Q: The target is a virion structural protein from unclassified Kyanoviridae.

Target sequence: MRAPNINPMNTKITGQDLINYREHWKAQGATNADIVRGAGYITIRKDGTQRLNFTEFYENILIARGRMWRITVNVAENTSAGAQPIWSDSFTTSSRSARSVAHKVRALTHLTGARCKRVVENGVVKLYPYRSNQMVAYNLPA

Starting binder sequence: GDVDLEDLTPEEQREFMELMREAFASGRPSDFVALLGGELTPRTARRRVRKLVARMRAQRFSPREIRRIRRALRREYRRALRAQ

Computed backbone of the complex, before any changes:
């Protein structure tokens, strides 16, 4: 049985809505491929063919269940007028280890082994490298 | 993504393996290469395939199915390594 395509604008269903969507259509006998497509986890290739993003779909199921989370990393220039954004990136992880996440963030931002002032507030870590005017901010795993 | 299957419940591991099975049956193996994240080198690619094969055996995939998926995974990892 085919799940209806309720996402004509390629908007992805996420969060609890995704869990509910999957539960509903599994109960109706829909295949995982139909559910992935109907929930908007598709990419259109250059030749017009459709790729089903099973990986991204399942990552978002795990995120909605609190088994994975997205770590957003923001790099800014720390000035007298406040932090001025430079760039941002993100990655997803199933690791609950703050140390493991910190290691990945430091690698991503080229701070491996650098001494930094570290401030943690409201689930956000801010790193202020002592020999730089940059600040790196990222969220902790929930 | 950066999924460690050991962080998932046994039920979630079964779900992941069933999704992989369906993706490969529909001819879409590339969709699962990226899920096993981390640095991609010839050594890590080989290790990822071995871990997936062990999981397929634990979930009682047939030997024919395992051989087919293993071959497809190796092909996709070789393609991904060349694209770097």
């Amino acid at each position: 049985m085919r799940a209806p395509n309720i996402n004509p604008m390629n908007t992805k269903i996420t969060g609890q809505d995704l869990i509910n969507y999957r539960e509903h259509w599994k109960a109706q006998g829909a295949t995982n491929a139909d559910i992935v497509r109907g929930a908007g986890y598709i990419t259109i290739r250059k030749d017009g063919t459709q790729r089903l993003n099973f990986t991204e779909f399942y990552e978002n199921i795990l995120i909605a269940r609190g088994r994975m989370w997205r770590i957003t990393v923001n790099v800014a220039e720390n000035t007298s007028a406040g932090a001025q954004p430079i760039w941002s990136d993100s990655f997803t992880t199933s690791s609950r280890s703050a140390r493991s996440v910190a290691h990945k963030v430091r690698a991503l931002t080229h701070l491996t082994g650098a001494r930094c002032k570290r401030v943690v507030e409201n689930g956000v870590v801010k790193l202020y490298p002592y020999r730089s005017n940059q600040m790196v901010a990222y969220n902790l795993p929930a | 993504g950066d999924v460690d299957l050991e962080d998932l419940t046994p039920e979630e591991q079964r779900e992941f393996m069933e999704l992989m099975r369906e993706a490969f049956a529909s001819g879409r193996p590339s969709d699962f290469v990226a899920l096993l994240g981390g640095e991609l080198t010839p050594r890590t690619a080989r290790r990822r395939v071995r871990k997936l094969v062990a999981r397929m055996r634990a979930q009682r995939f047939s030997p024919r199915e395992i051989r087919r998926i293993r071959r497809a995974l190796r092909r996709e990892y070789r393609r991904a390594l060349r694209a770097q």

A: The structures here are computed, so every effect on binding is a prediction rather than a measurement.

Q: The first mutant carries D2E and D7F, in the binder's opening loop. What changes?

A: Asp2 makes backbone hydrogen bonds with target Thr92 and Ser94 and a salt bridge with Lys104, while Asp7 hydrogen-bonds to Ser94. The mutant comes out about level in the prediction, so the parent sequence stays. Glu2 only grazes the target, and Phe7 rests against target Arg67 and Ser94. The new packing may offset the lost polar bonds.

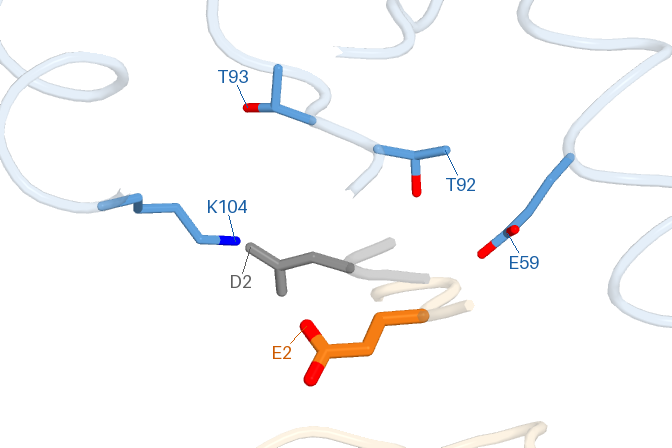
D2E near target Glu59, Thr92, Thr93 and Lys104, with the old side chain gray, the new one orange and target residues blue. Here and below, any dashes link polar atoms that lie close in one sampled model; some don't hold up in repeat predictions, and the text doesn't count them.

Q: What about E22F in the first helix with L35F in the second?

A: Glu22 hydrogen-bonds to target Asn32, and Leu35 packs against target Thr55 and Glu59. This pair comes out ahead in the prediction and becomes the parent sequence. Phe22 lies against target Phe54, while Phe35 keeps the leucine's partners and reaches Met68. The rings probably bury more nonpolar surface, though neither can be credited alone.

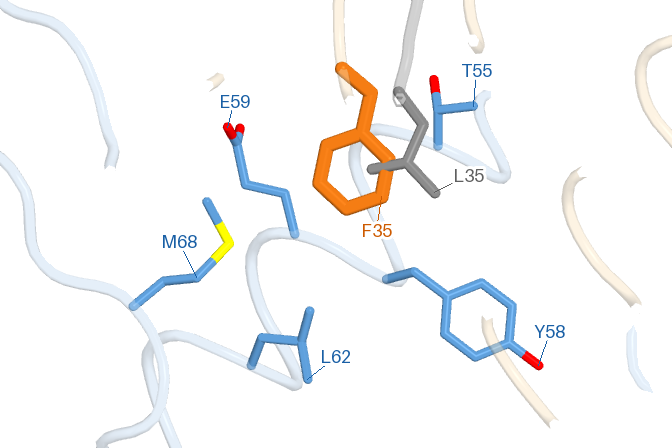
L35F with target Thr55, Tyr58, Glu59, Leu62 and Met68.

Q: How do D4Y and E15V fare?

A: Asp4 has a backbone hydrogen bond to target Ser94. Glu15, in the first helix, forms salt bridges with target Arg22 and Arg65 and leans on Tyr58. The prediction puts the mutant far behind, with no reliable placement on the target. Valine cannot pair with the arginines, which is one plausible cause.

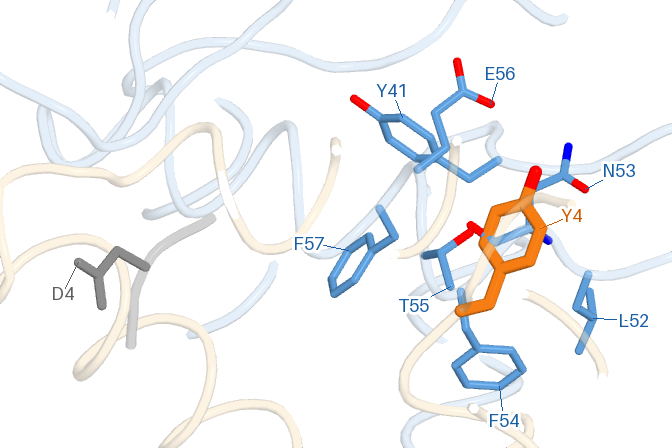
D4Y laid onto the parent's pose, with target Tyr41 and Leu52 through Phe57.

Q: And F16V with P63R?

A: In the current parent sequence, neither Phe16 in the first helix nor Pro63 in the fourth touches the target consistently. The mutant comes out far ahead in the prediction, and both substitutions are carried forward. Val16 packs against target Tyr58, binder Phe35 gains target Leu62, and Arg63 has no stable contact. A smaller residue at 16 may let the helices settle more closely, but the contacts do not fully explain so large a gain.

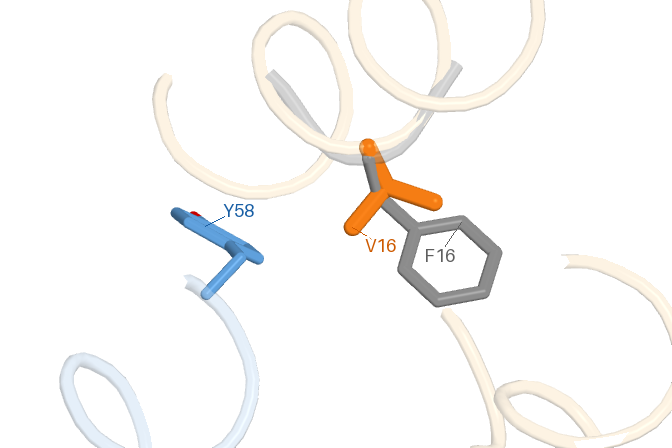
F16V beside target Tyr58.

Q: What happens with G1N and F32E?

A: Gly1 only brushes target Glu59, Met68 and Thr92, and Phe32, in the second helix, brushes target Thr55. In the prediction, this mutant falls far behind. Asn1 hydrogen-bonds to target Glu59 and Thr92, and Glu32 makes a backbone hydrogen bond to Thr55, but binder Asp2 loses its packing on target Thr93 and Lys104. The new bonds may not repay that disturbance, and replacing a phenylalanine with a charge could weaken the binder's core.

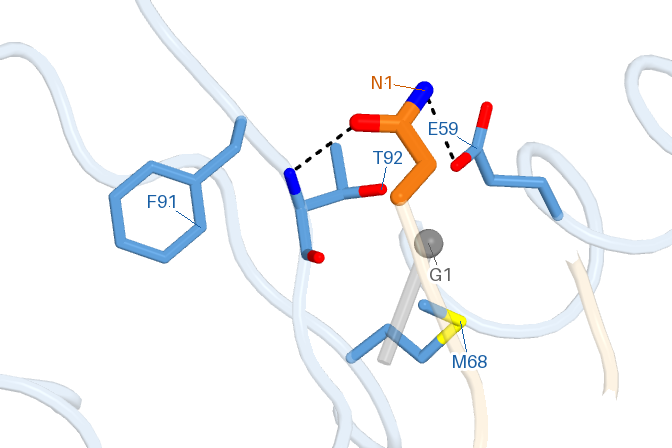
G1N with target Glu59, Met68, Phe91 and Thr92.

Q: What do G1P and D2S do together?

A: Gly1 makes little contact, whereas Asp2 bonds to target Thr92, Thr93, Ser94 and Lys104. The result is far behind the parent sequence in the prediction. Both new residues merely skim the target. Losing the aspartate's bonds may contribute, but the earlier D2E mutant loses such bonds and stays level, so the rigid proline may matter too.

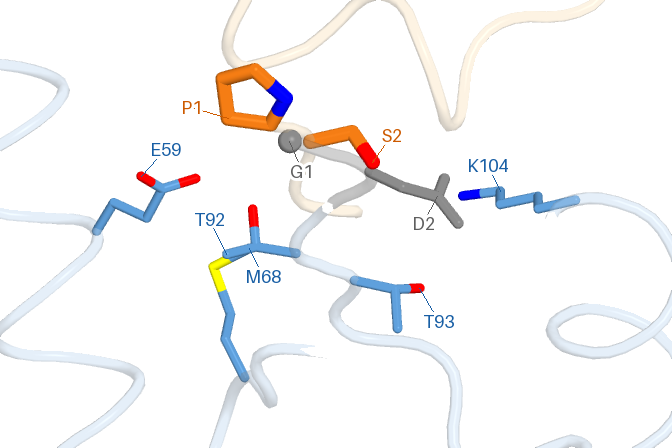
G1P and D2S with target Glu59, Met68, Thr92, Thr93 and Lys104.

Q: How about T9I and E15G?

A: Thr9, in the opening loop, lightly touches target Arg67. Glu15 bridges target Arg22 and Arg65 and hydrogen-bonds to Tyr58. These substitutions come out far behind in the prediction. Ile9 adds nothing, Gly15 hardly reaches target Tyr58, and the binder shifts. Glycine removes the salt bridges and tends to loosen helices, making it the likelier culprit.

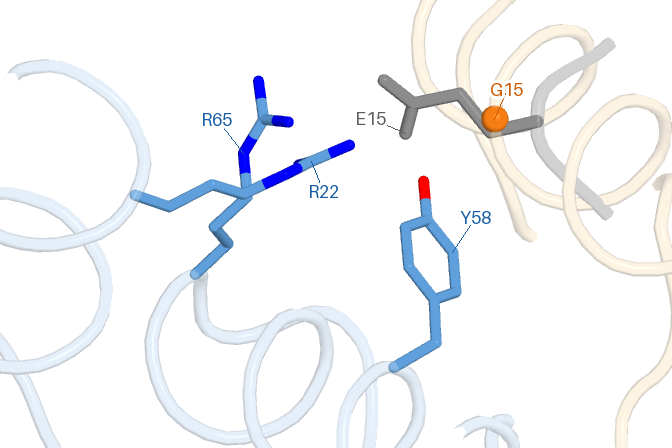
E15G with target Arg22, Tyr58 and Arg65.

Q: Where do L19H and F35V land?

A: Leu19, in the first helix, sits against target Phe54, Thr55 and Tyr58, and Phe35 covers target Thr55, Tyr58, Glu59 and Leu62. They land far behind in the prediction, without a dependable binding pose. A more polar residue at 19 and a smaller one at 35 probably leave this largely nonpolar patch poorly covered.

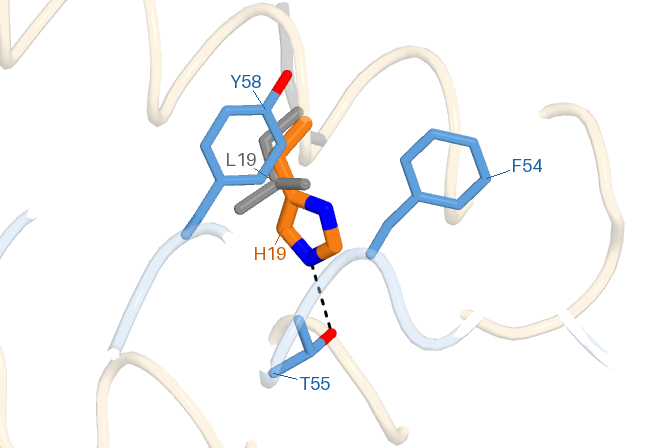
L19H with target Phe54, Thr55 and Tyr58.

Q: What is the effect of V3R with E76A?

A: Val3 packs against target Met68, while Glu76, in the fourth helix, has no lasting target contact. The mutant ends up far behind in the prediction, and its position on the target is uncertain. Arginine brings positive charge near an already basic surface, a possible cause, though an effect of Ala76 on the fold cannot be excluded.

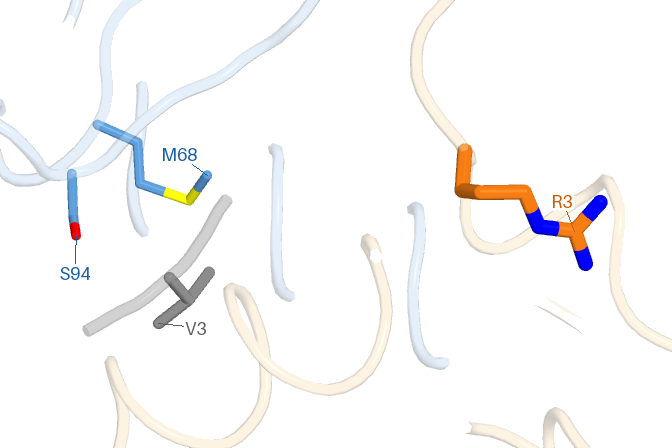
V3R laid onto the parent's pose, with target Met68 and Ser94.

Q: And two tryptophans, E15W and D31W?

A: Glu15 pairs with target Arg22 and Arg65, and Asp31, in the second helix, with target Arg51. This one comes out behind in the prediction. Trp15 packs against target Arg22, Tyr58, Ile61 and Leu62, and Trp31 against Phe54 and Tyr58. However, the salt bridges vanish, and binder Val16 and Leu19 lose packing. The large rings seem to displace useful contacts while making their own.

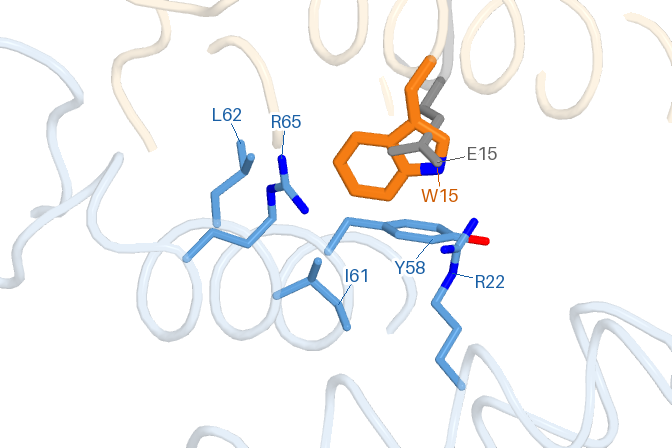
E15W with target Arg22, Tyr58, Ile61, Leu62 and Arg65.

Q: What follows from G1E and E12Y?

A: Gly1 is only loosely in contact. Glu12, early in the first helix, packs on target Leu62 and forms salt bridges with Arg65 and Arg67. The prediction leaves this mutant far behind and gives it no trustworthy pose. Tyrosine cannot balance the arginines' charge, and Glu1 might also be repelled by target Glu59.

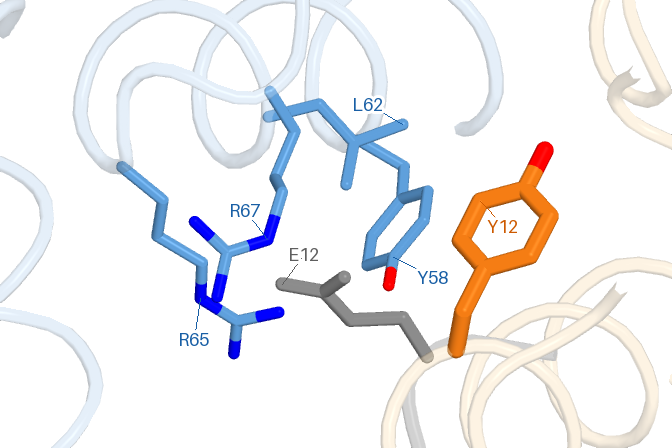
E12Y laid onto the parent's pose, with target Tyr58, Leu62, Arg65 and Arg67.

Q: How does G1D with L19Y compare?

A: Gly1 grazes the target, and Leu19 fits against target Phe54, Thr55 and Tyr58. The pair trails far behind in the prediction. The binder adopts a different pose, with Asp1 just reaching target Arg96. Tyr19 hydrogen-bonds to target Glu59 and packs on Thr55, Tyr58, Glu59, Leu62 and Met68, much of it surface that binder Phe35 covers in the parent sequence. Tyrosine may fit poorly in the leucine's original place.

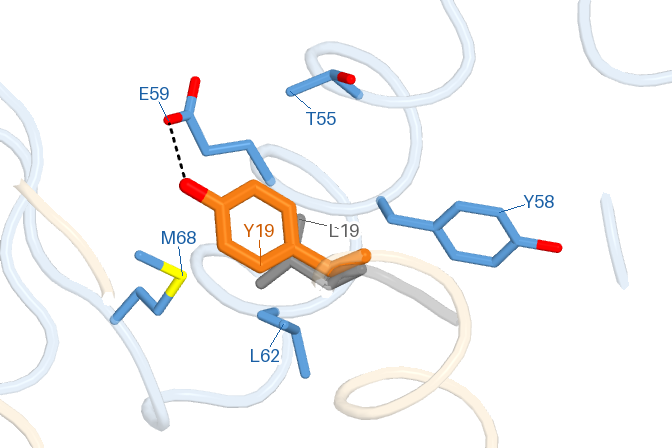
L19Y, with the old binder laid onto the new pose, beside target Thr55, Tyr58, Glu59, Leu62 and Met68.

Q: What about L8A and F35I?

A: Leu8, in the opening loop, rests on target Leu62 and Arg67, and Phe35 also reaches Leu62 as it spans that target helix. Together the substitutions come out far behind in the prediction, with no well-defined pose. Both shrink side chains around target Leu62, and isoleucine, like valine, is branched near the backbone and may suit the binder's helix less well.

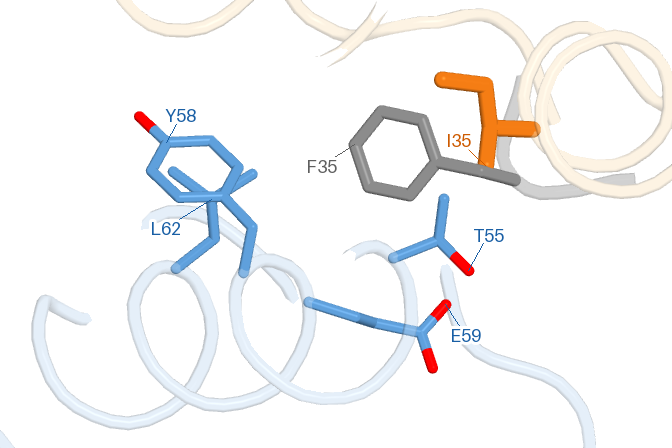
F35I laid onto the parent's pose, with target Thr55, Tyr58, Glu59 and Leu62.

Q: And E12L with L19N?

A: Glu12 engages target Arg65 and Arg67, and Leu19 contacts target Phe54, Thr55 and Tyr58. The mutant finishes far behind in the prediction, and no convincing complex emerges. The chemistry looks mismatched at both sites, with a nonpolar residue facing the arginines and a polar one facing the aromatic rings.

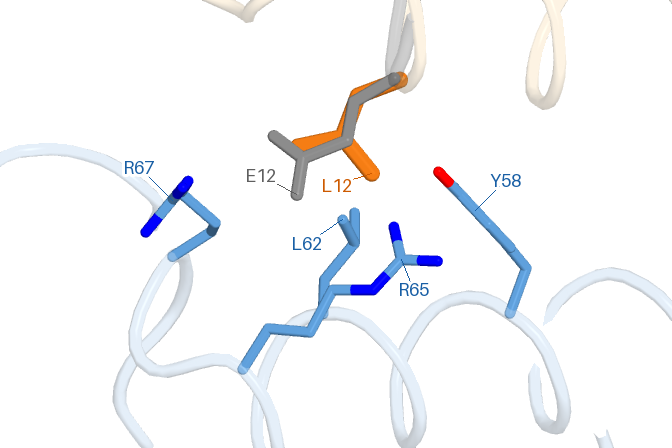
E12L laid onto the parent's pose, with target Tyr58, Leu62, Arg65 and Arg67.

Q: How do V16L and R28V turn out?

A: Val16 touches target Tyr58. Arg28, in the loop between the first two helices, lies near the like charges of target Arg45 and Arg51, yet packs on Arg51 and hydrogen-bonds to the Leu52 backbone. In the prediction they come out far behind. Leu16 still meets target Tyr58, and Val28 packs on Arg51 and Phe54 without the hydrogen bond. That loss, or extra bulk at 16, may outweigh any relief from repulsion.

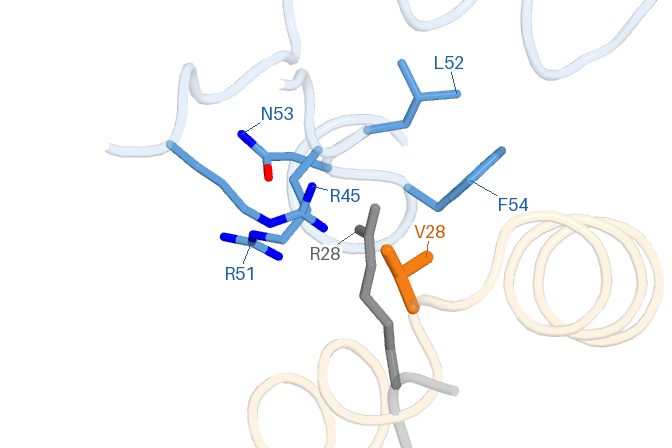
R28V with target Arg45, Arg51, Leu52, Asn53 and Phe54.

Q: What does L19T with R28E give?

A: Leu19 covers target Phe54, Thr55 and Tyr58, while Arg28 bonds to the backbone of target Leu52. The prediction places the mutant far behind. Glu28 forms salt bridges with target Arg45 and Arg51 but lacks that backbone bond, and Thr19 retains only Phe54. The better charge match apparently cannot make up for these losses.

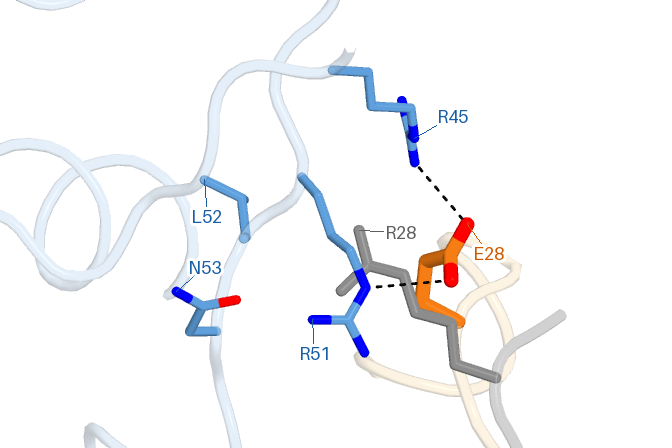
R28E with target Arg45, Arg51, Leu52 and Asn53.

Q: What happens with E15S and L19F?

A: Glu15 holds target Arg22 and Arg65, and both it and Leu19 lean on target Tyr58. This mutant is far behind in the prediction, with its docking unresolved. Serine is too short and uncharged to replace the salt bridges, and phenylalanine may crowd the neighboring packing.

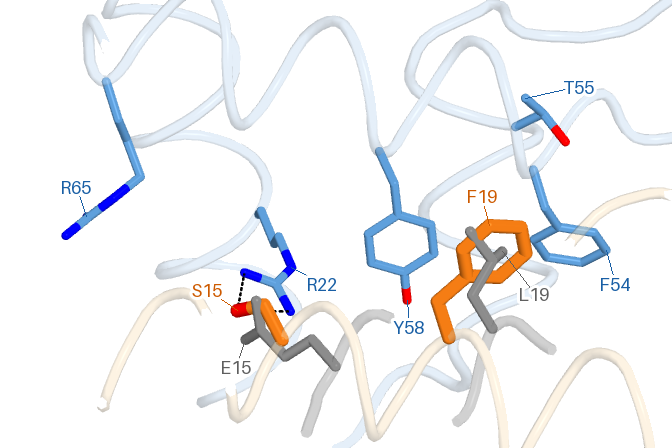
E15S and L19F with target Arg22, Phe54, Thr55, Tyr58 and Arg65.

Q: And if L19F is paired with D31N?

A: Leu19 has its usual partners, target Phe54, Thr55 and Tyr58, and Asp31 pairs with target Arg51. The combination comes out behind in the prediction. Phe19 keeps target Phe54 and Tyr58, Asn31 makes a backbone hydrogen bond to Thr55 but no salt bridge, and binder Leu8 and Glu12 lose target Leu62. The milder setback suggests that, alongside L19F, D31N costs less than E15S.

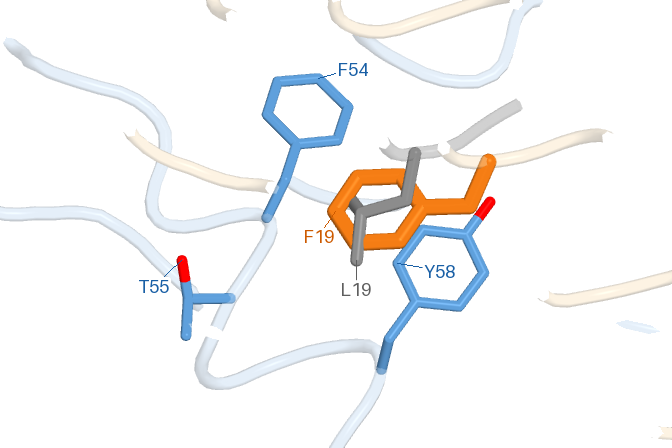
L19F with target Phe54, Thr55 and Tyr58.

Q: How do D7E and E15Q fare?

A: Asp7 hydrogen-bonds to target Ser94, and Glu15 bonds to target Arg22, Arg65 and Tyr58. The mutant drops far behind in the prediction. Glu7 trades Ser94 for a backbone hydrogen bond to target Arg67, Gln15 scarcely touches the target, and binder Leu8 loses its packing. Glutamine is about the size of glutamate, so charge probably matters at 15, although D7E may share the blame.

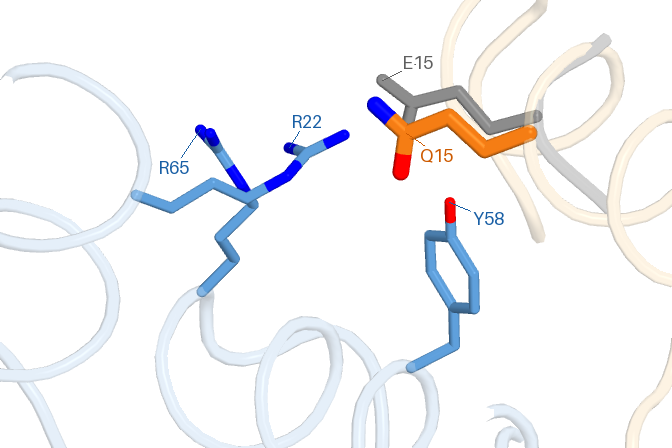
E15Q with target Arg22, Tyr58 and Arg65.

Q: Which design is best overall?

A: It is the parent sequence carrying F16V, E22F, L35F and P63R, which comes out far ahead of the starting binder in the prediction and has a confidently modeled interface.

Final binder sequence: GDVDLEDLTPEEQREVMELMRFAFASGRPSDFVAFLGGELTPRTARRRVRKLVARMRAQRFSRREIRRIRRALRREYRRALRAQ

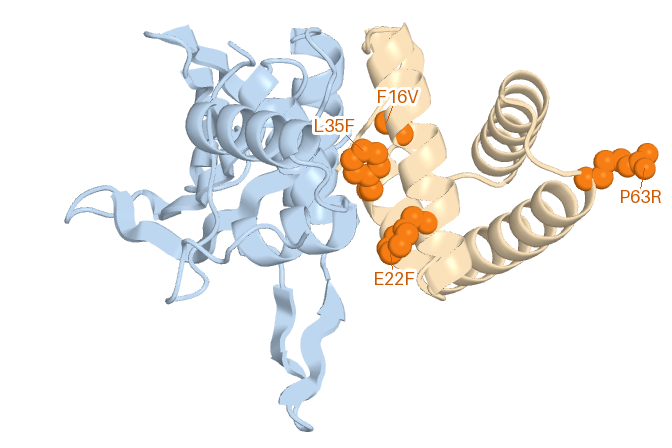
The whole final complex, with the target pale blue, the binder pale orange and side chains that differ from the start as orange spheres.

Q: What does this target want from a binder?

A: Substitutions come in pairs throughout, so preferences at single positions are inferences. The predictions favor a nonpolar center over target Phe54, Thr55, Tyr58 and Leu62, with binder phenylalanines at 22 and 35, leucines at 8 and 19, and a small valine at 16. Around it they favor acids facing the target's arginines: Glu12 for Arg65 and Arg67, Glu15 for Arg22 and Arg65, and Asp31 for Arg51.

At the edges, the favored design keeps binder Gly1, sets Val3 on target Met68, and runs Asp2, Asp4 and Asp7 along target residues 92 to 94, though 2 and 7 show some tolerance. Binder Arg28 stays despite its positive neighbors, while Arg63 has no evident interface role. The predictions argue against neutralizing 12 or 15, shrinking 35, making 19 polar or aromatic, and adding contacts at the expense of those already in place.